A tyrosine, able both to stack against hydrocarbon and to form a hydrogen bond, sits on a helix of the target where a lysine-rich stretch gives way to a largely hydrophobic one. The target is an AtpZ/AtpI family protein from Bacteroidota, and the binder is a 91-residue helical minibinder.

Target sequence: MTDNGDSMRKKTTNYAKYSSIGLQMLGTIGLGTYAGVKLDEWQGNKIPGWTLALSLLSIAAALYNFIRQVKS

Starting binder: DPPEERYLITATIQQLAVVLAFKAMIKATEEEIREAKKEGAPEEDIKNLESIRKDFKSKLKKAESKLKSLVKKLKKFPSPKAKFIIALAHL

Here is the predicted structure of the unmutated complex.
Amino acid sequence: MTDNGDSMRKKTTNYAKYSSIGLQMLGTIGLGTYAGVKLDEWQGNKIPGWTLALSLLSIAAALYNFIRQVKS
Amino acid sequence: DPPEERYLITATIQQLAVVLAFKAMIKATEEEIREAKKEGAPEEDIKNLESIRKDFKSKLKKAESKLKSLVKKLKKFPSPKAKFIIALAHL
């Protein structure tokens, strides 16, 4: 058994690596948005501040974490 | 909030997350292509990365189309929450 499949393994590894990054972003934003909705409901806010604030922060955090993963 | 509006708000935020995820995946692939060319990687490796990037771009276009459809539906609801999410989807 030799390393004849190295190129194919690189393709599969790269696809999985970049797909995993996307899944991390979806999880971060999804959880942040959910938490914001629950906080607004709990506090009965006149302005939907927690949903908006946490959604924005989650998006920013996900992008920042992603950029750090790629450039570090 | 009406159940339809709540559903559309959640679906729109989640679809925006999908769009941003594919944009991030594309940007990561583009950075890898740039680094591979800088390091003199084999052309086959660069073609592999370009193929992955092309697939992600195709999926991004579909996700953006779905986001636009959700935004159109959400515009029917005159709520502050809906208006802000619509504005956010344009960033």

Every structure and every effect on binding described here is a computed estimate, and none has been measured. Each step alters the working design, the best binder so far, and only predicted improvements are carried forward.

The first step is A24G+I52M, after which predicted binding deteriorates. Neither the starting binder nor this variant can be placed reliably on the target, so contacts cannot explain the result. Glycine tends to loosen a helix and may do so in binder helix 1, but its effect cannot be separated from that of the methionine in helix 2.

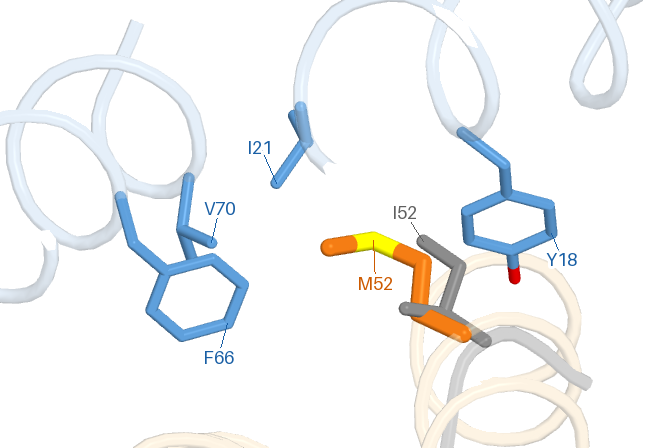
I52M near target Y18, I21, F66 and V70, with the old binder overlaid on the new pose, the old side chain gray, the new one orange and target residues blue. Throughout, dashed lines are the polar contacts of just the one model drawn; the description keeps to bonds found in a majority of the models.

Following L20F+A28G, the complex is predicted to be less stable. Binder helix 1 receives both a bulky ring and a flexible glycine. Either could be costly, and the binding mode remains uncertain.

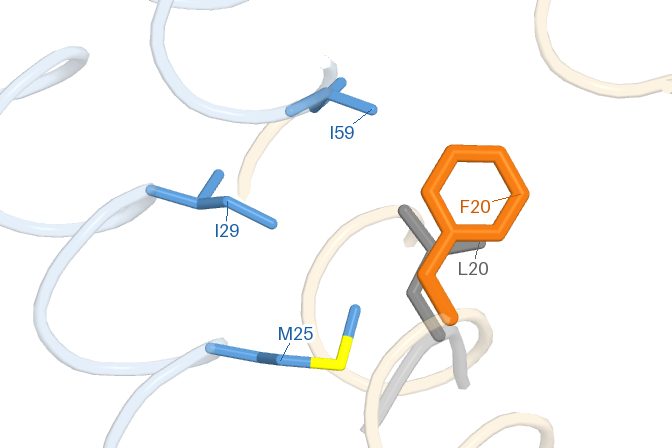
L20F with target M25, I29 and I59.

Relative to the working design, A24W is expected to bind worse. The largest side chain replaces one of the smallest in helix 1, so crowding is conceivable, though there is no dependable geometry to confirm it.

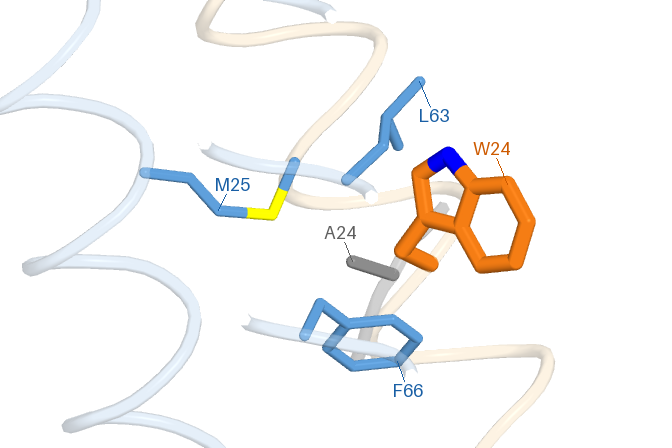
A24W with target M25, L63 and F66.

Between the working design and the L20V+A24I variant, the better predicted binder is the working design. Placement is again unresolved. Both new side chains branch close to the backbone, which generally suits a helix less well than leucine or alanine.

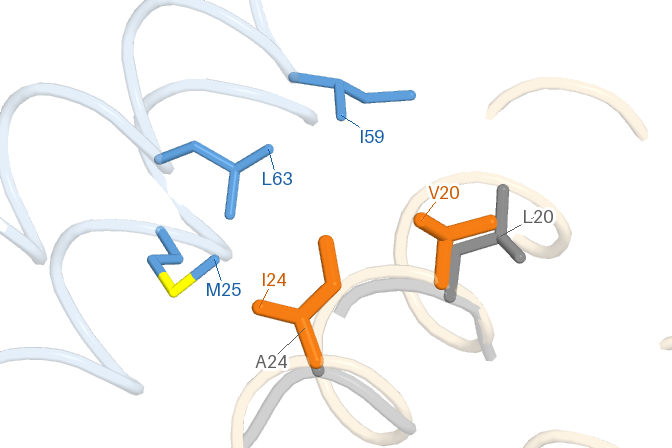
L20V+A24I near target M25, I59 and L63, with the old binder overlaid on the new pose.

After F84R, modelled binding declines. An aromatic side chain in binder helix 3 becomes a charged one, but no trustworthy contacts are available to explain the loss. The starting sequence is still the working design.

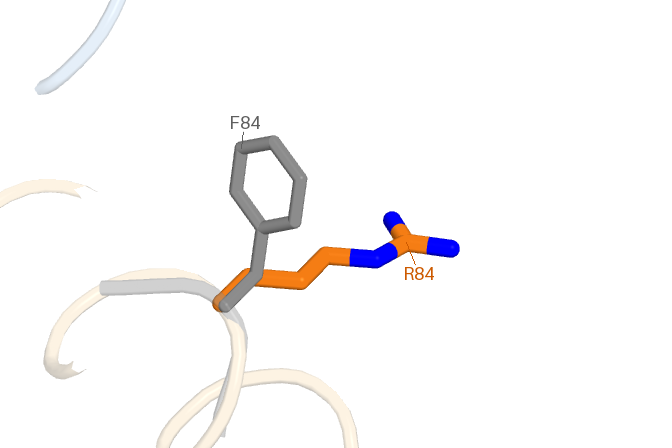
F84R, with the old binder overlaid on the new pose and no target residue near enough to draw.

Following K27F+T29I, the computed complex is more stable, and this variant becomes the working design. The binder now takes up a well-defined position, with its F27 against target F66 and V70 and its I29 against target Y18, the tyrosine at the edge of the polar stretch. Replacing charged and polar groups with hydrocarbon plausibly suits helix 1 to these surfaces, although this step alone cannot divide the credit.

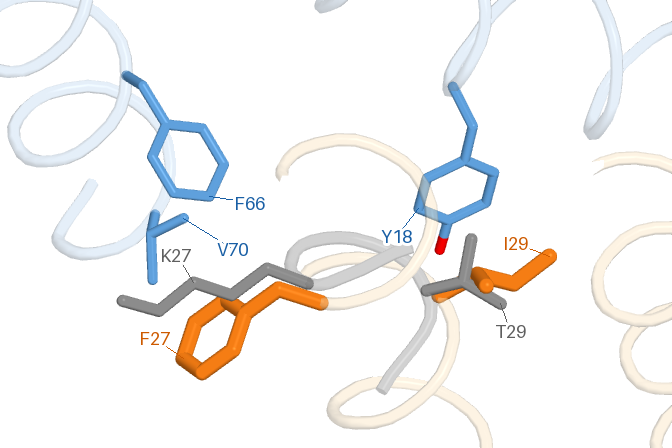
K27F+T29I with target Y18, F66 and V70.

Compared with the new working design, I13H+E44L is predicted to bind worse. Before the change, binder I13 rests against target T33 and S55, while binder E44, in helix 2, hydrogen-bonds to target S7. Afterwards the placement becomes uncertain. Making a nonpolar contact polar, or removing a hydrogen-bonding group, could account for that.

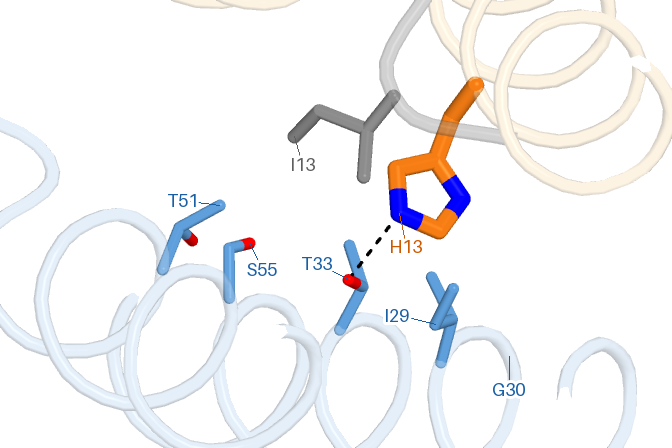
I13H with target I29, G30, T33, T51 and S55.

Of the working design and the L20S+A24R variant, the working design is the better predicted binder by far. Binder L20 only grazes target M25 and I59, and binder A24 lies against target M25 and F66. The variant has no reliable placement, perhaps because this greasy patch offers little to a hydroxyl or a long, charged side chain.

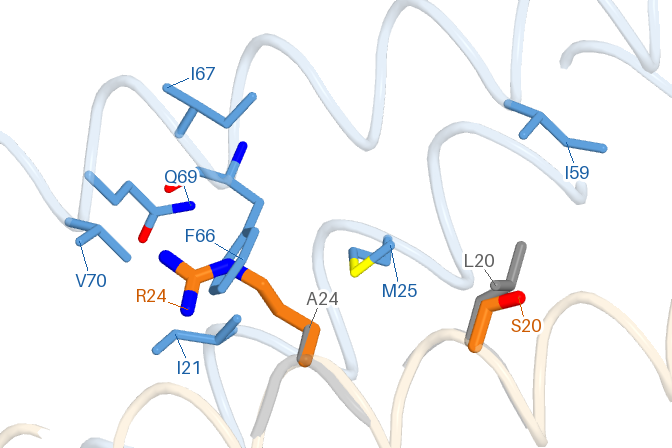
L20S+A24R overlaid on the earlier design's pose, near target M25, I59, F66 and V70.

After E32D+K81S, predicted binding improves greatly, and both substitutions are kept. In helix 1, binder E32 simply leans on target Y18. The shorter D32 retains that contact, hydrogen-bonds to the same tyrosine and forms a salt bridge with target K17. In helix 3, binder K81 lies against target L52, whereas S81 only brushes target I47, P48 and L52.

Elsewhere, binder N48 and L49 come to meet target K11 and Y18 respectively, while binder M25 parts from target S19 and binder S51 loses its hydrogen bond to target K11. A better-positioned carboxylate is an appealing explanation for the gain, but neither substitution is tested alone.

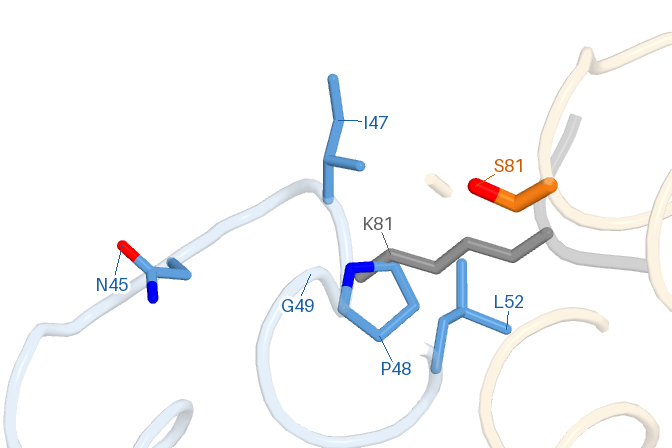
K81S with target N45, I47, P48, G49 and L52.

Following F27Y, the modelled complex is about equally stable, so binder F27 stays. Both rings cover target F66 and V70, and binder I52 picks up a contact with target K11. The shared ring seems to do the work, with the hydroxyl adding little.

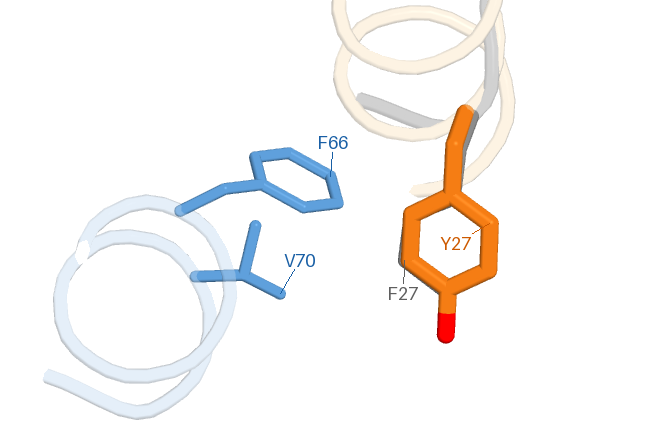
F27Y with target F66 and V70.

Relative to the working design, A17R+S81V is expected to bind far worse. Binder A17, in helix 1, sits against target I29, while binder S81 has only glancing contacts. The variant cannot be positioned with confidence. Forcing arginine into an alanine's hydrophobic niche is a likely cause, though the valine may contribute.

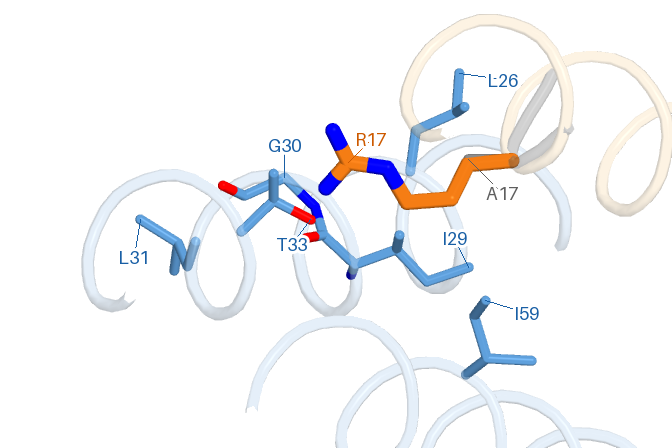
A17R overlaid on the earlier design's pose, near target L26, I29, G30 and T33.

Between the working design and the I13N+F56Y variant, the prediction strongly favors the working design. Binder N13 hydrogen-bonds to target T33 and S55, where isoleucine makes nonpolar contact. In helix 2, binder Y56 keeps the phenylalanine's contacts with target Y15 and Y18, and adds hydrogen bonds to target S19 and to the backbone of target Y15 and S19. Binder S51 and I52 also engage target K11.

These added contacts do not explain so large a loss. One possibility is that the new polar groups pay more for leaving water than their hydrogen bonds return.

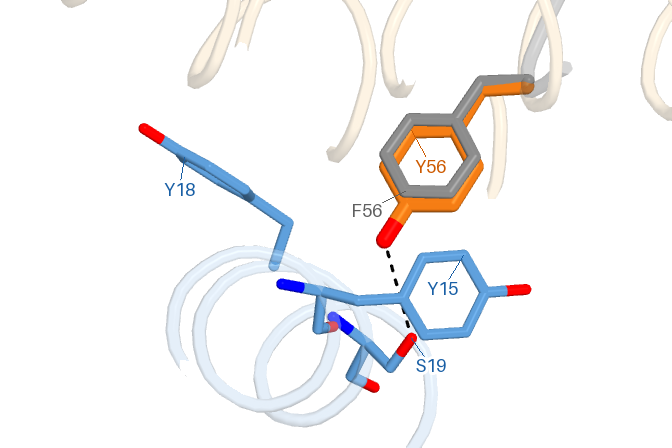
F56Y with target Y15, Y18 and S19.

After A21I, computed binding deteriorates sharply. Binder A21, in helix 1, fits against target G22 and L26, where the glycine's lack of a side chain allows a close approach. Isoleucine also reaches target M25, and binder I13 gains target L52, but binder V18 loses its contact with target L26. The extra bulk probably wedges the helices apart locally.

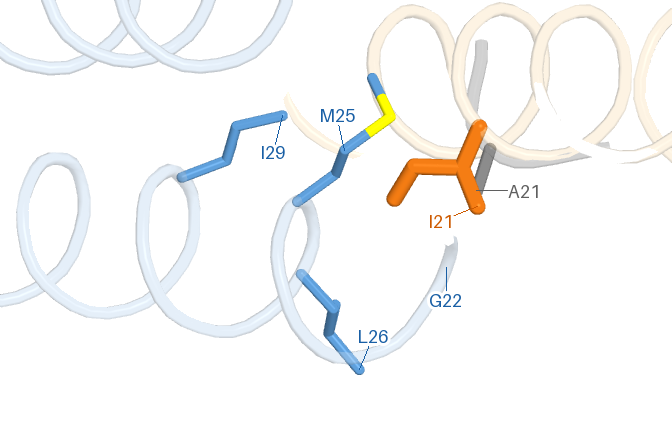
A21I with target G22, M25, L26 and I29.

Following I29T, a return to the starting residue, the complex is predicted to be about as stable, and the working design keeps I29. Either side chain touches target Y18, which binder I52 also meets in the variant. This suggests that K27F supplies most of the earlier gain from K27F+T29I, although the binder has changed in between.

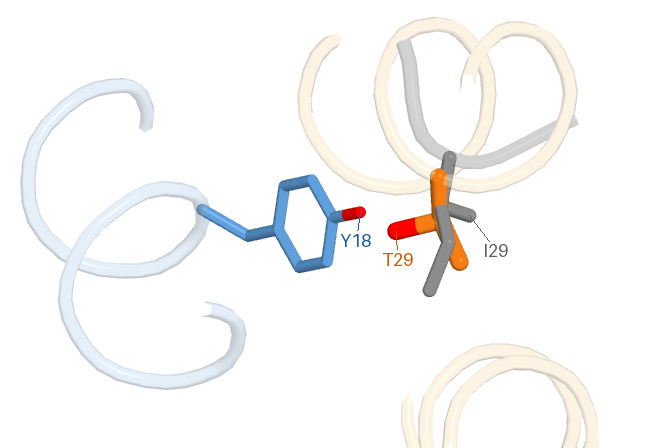
I29T with target Y18.

Compared with the working design, D45W+N48Y is predicted to bind worse. In helix 2, binder D45 forms a salt bridge with target K10, which tryptophan exchanges for contact with target K11 and N14. Binder position 48 touches target K11 either way. Meanwhile binder L49 separates from target N14 and Y18, and binder A24 from target M25. Large rings seem a poor trade for charge pairing along this polar stretch.

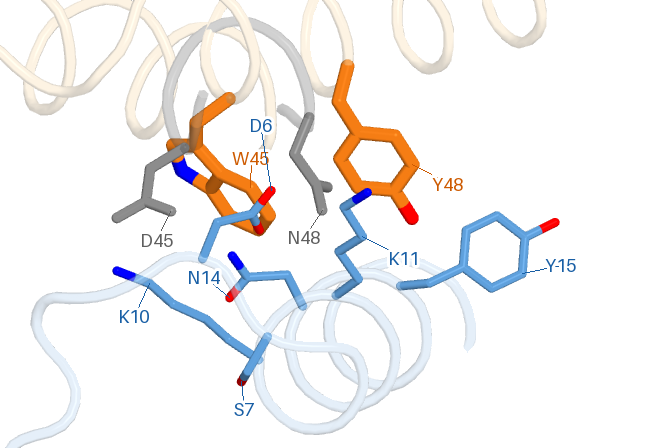
D45W+N48Y with target K10, K11, N14 and their neighbors.

Of the working design and the D1S variant, the better predicted binder is the variant, which is carried forward. Binder D1, in the loop at the start of the chain, skims target K46, I47 and P48, whereas serine makes no lasting contact. Over in helix 2, binder S51 regains its hydrogen bond to target K11, and binder I52 settles against that lysine too. The benefit may be indirect, since the local contacts do not account for it.

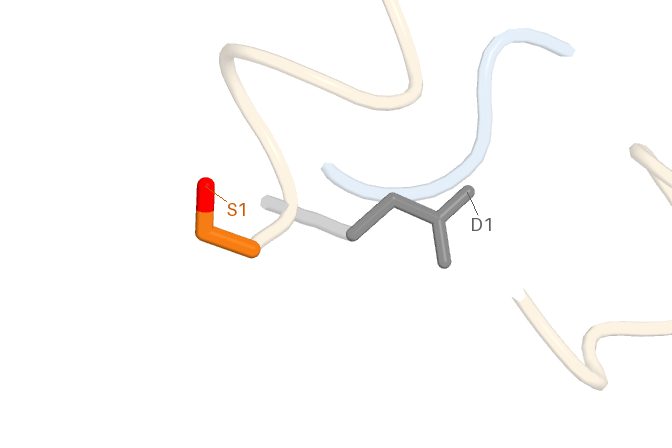
D1S, with the old binder overlaid on the new pose and no target residue near enough to draw.

After I29F+F56W, predicted binding falls steeply. Binder position 29 still touches target Y18, but binder W56 meets only target Y15, where F56 spans both tyrosines. Binder F84 gains contact with target L56. However, the salt bridges from binder D32 and D45 to target K17 and K10 disappear, as does the hydrogen bond from binder E44 to target S7. One or both larger rings may push this polar network out of alignment.

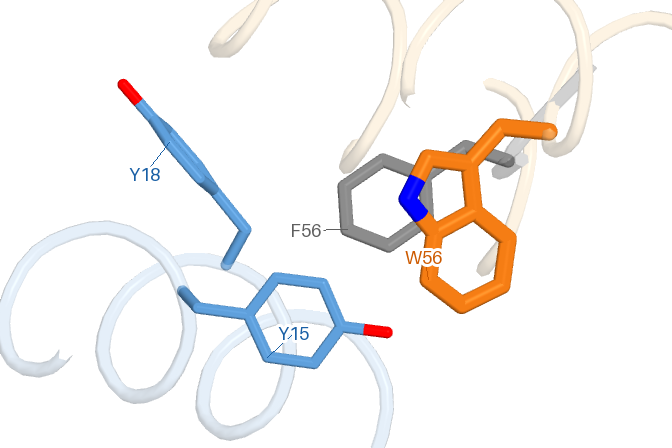
F56W with target Y15 and Y18.

Following V18R+A24L, the modelled complex is less stable. In helix 1, binder R18 touches target L26 as valine does, and binder L24 adds target M25 to the alanine's contact with target F66. Binder L20 and M25 also gain contacts with target M25 and I21 respectively. The contacts alone do not explain the decline, which could reflect a charge beside a leucine or excess bulk at binder position 24.

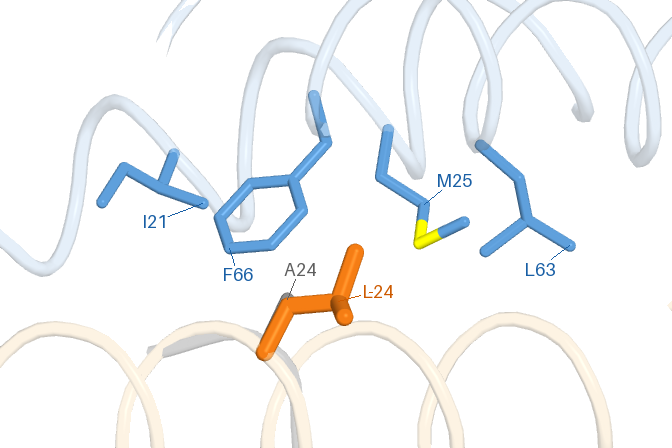
A24L with target I21, M25, L63 and F66.

The best design overall carries D1S+K27F+T29I+E32D+K81S. It is predicted to bind far better than the start, with a confidently modelled interface.

Final binder: SPPEERYLITATIQQLAVVLAFKAMIFAIEEDIREAKKEGAPEEDIKNLESIRKDFKSKLKKAESKLKSLVKKLKKFPSPSAKFIIALAHL

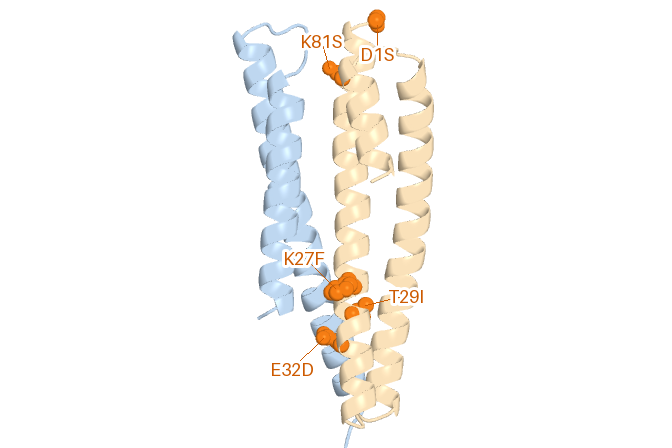
The whole final complex, with the target pale blue, the binder pale orange and side chains that differ from the start as orange spheres.

Against this target, the predictions favor a close, nonpolar fit along binder helix 1. That means I13 against target T33 and S55, V18 against target L26, and an aromatic ring at position 27, phenylalanine or tyrosine, over target F66 and V70. Alanine is favored at binder position 21, opposite target G22, and, on less direct evidence, at 17 and 24. From helix 3, binder I85 and L88 extend the hydrophobic surface to target L52 and L56.

Around target Y18, the favored arrangement uses binder M25, A28, L49 and F56, with either isoleucine or threonine at 29. Acidic binder residues D32 and D45 pair with target K17 and K10. Binder E44 and S51 hydrogen-bond to target S7 and K11, and binder D55 and K59 to target Y15.

The predictions disfavor bulk opposite the target's G22. Judging from paired substitutions, they also disfavor glycine or new polar and charged groups on the hydrophobic face of helix 1, and larger rings that come at the expense of the salt bridges.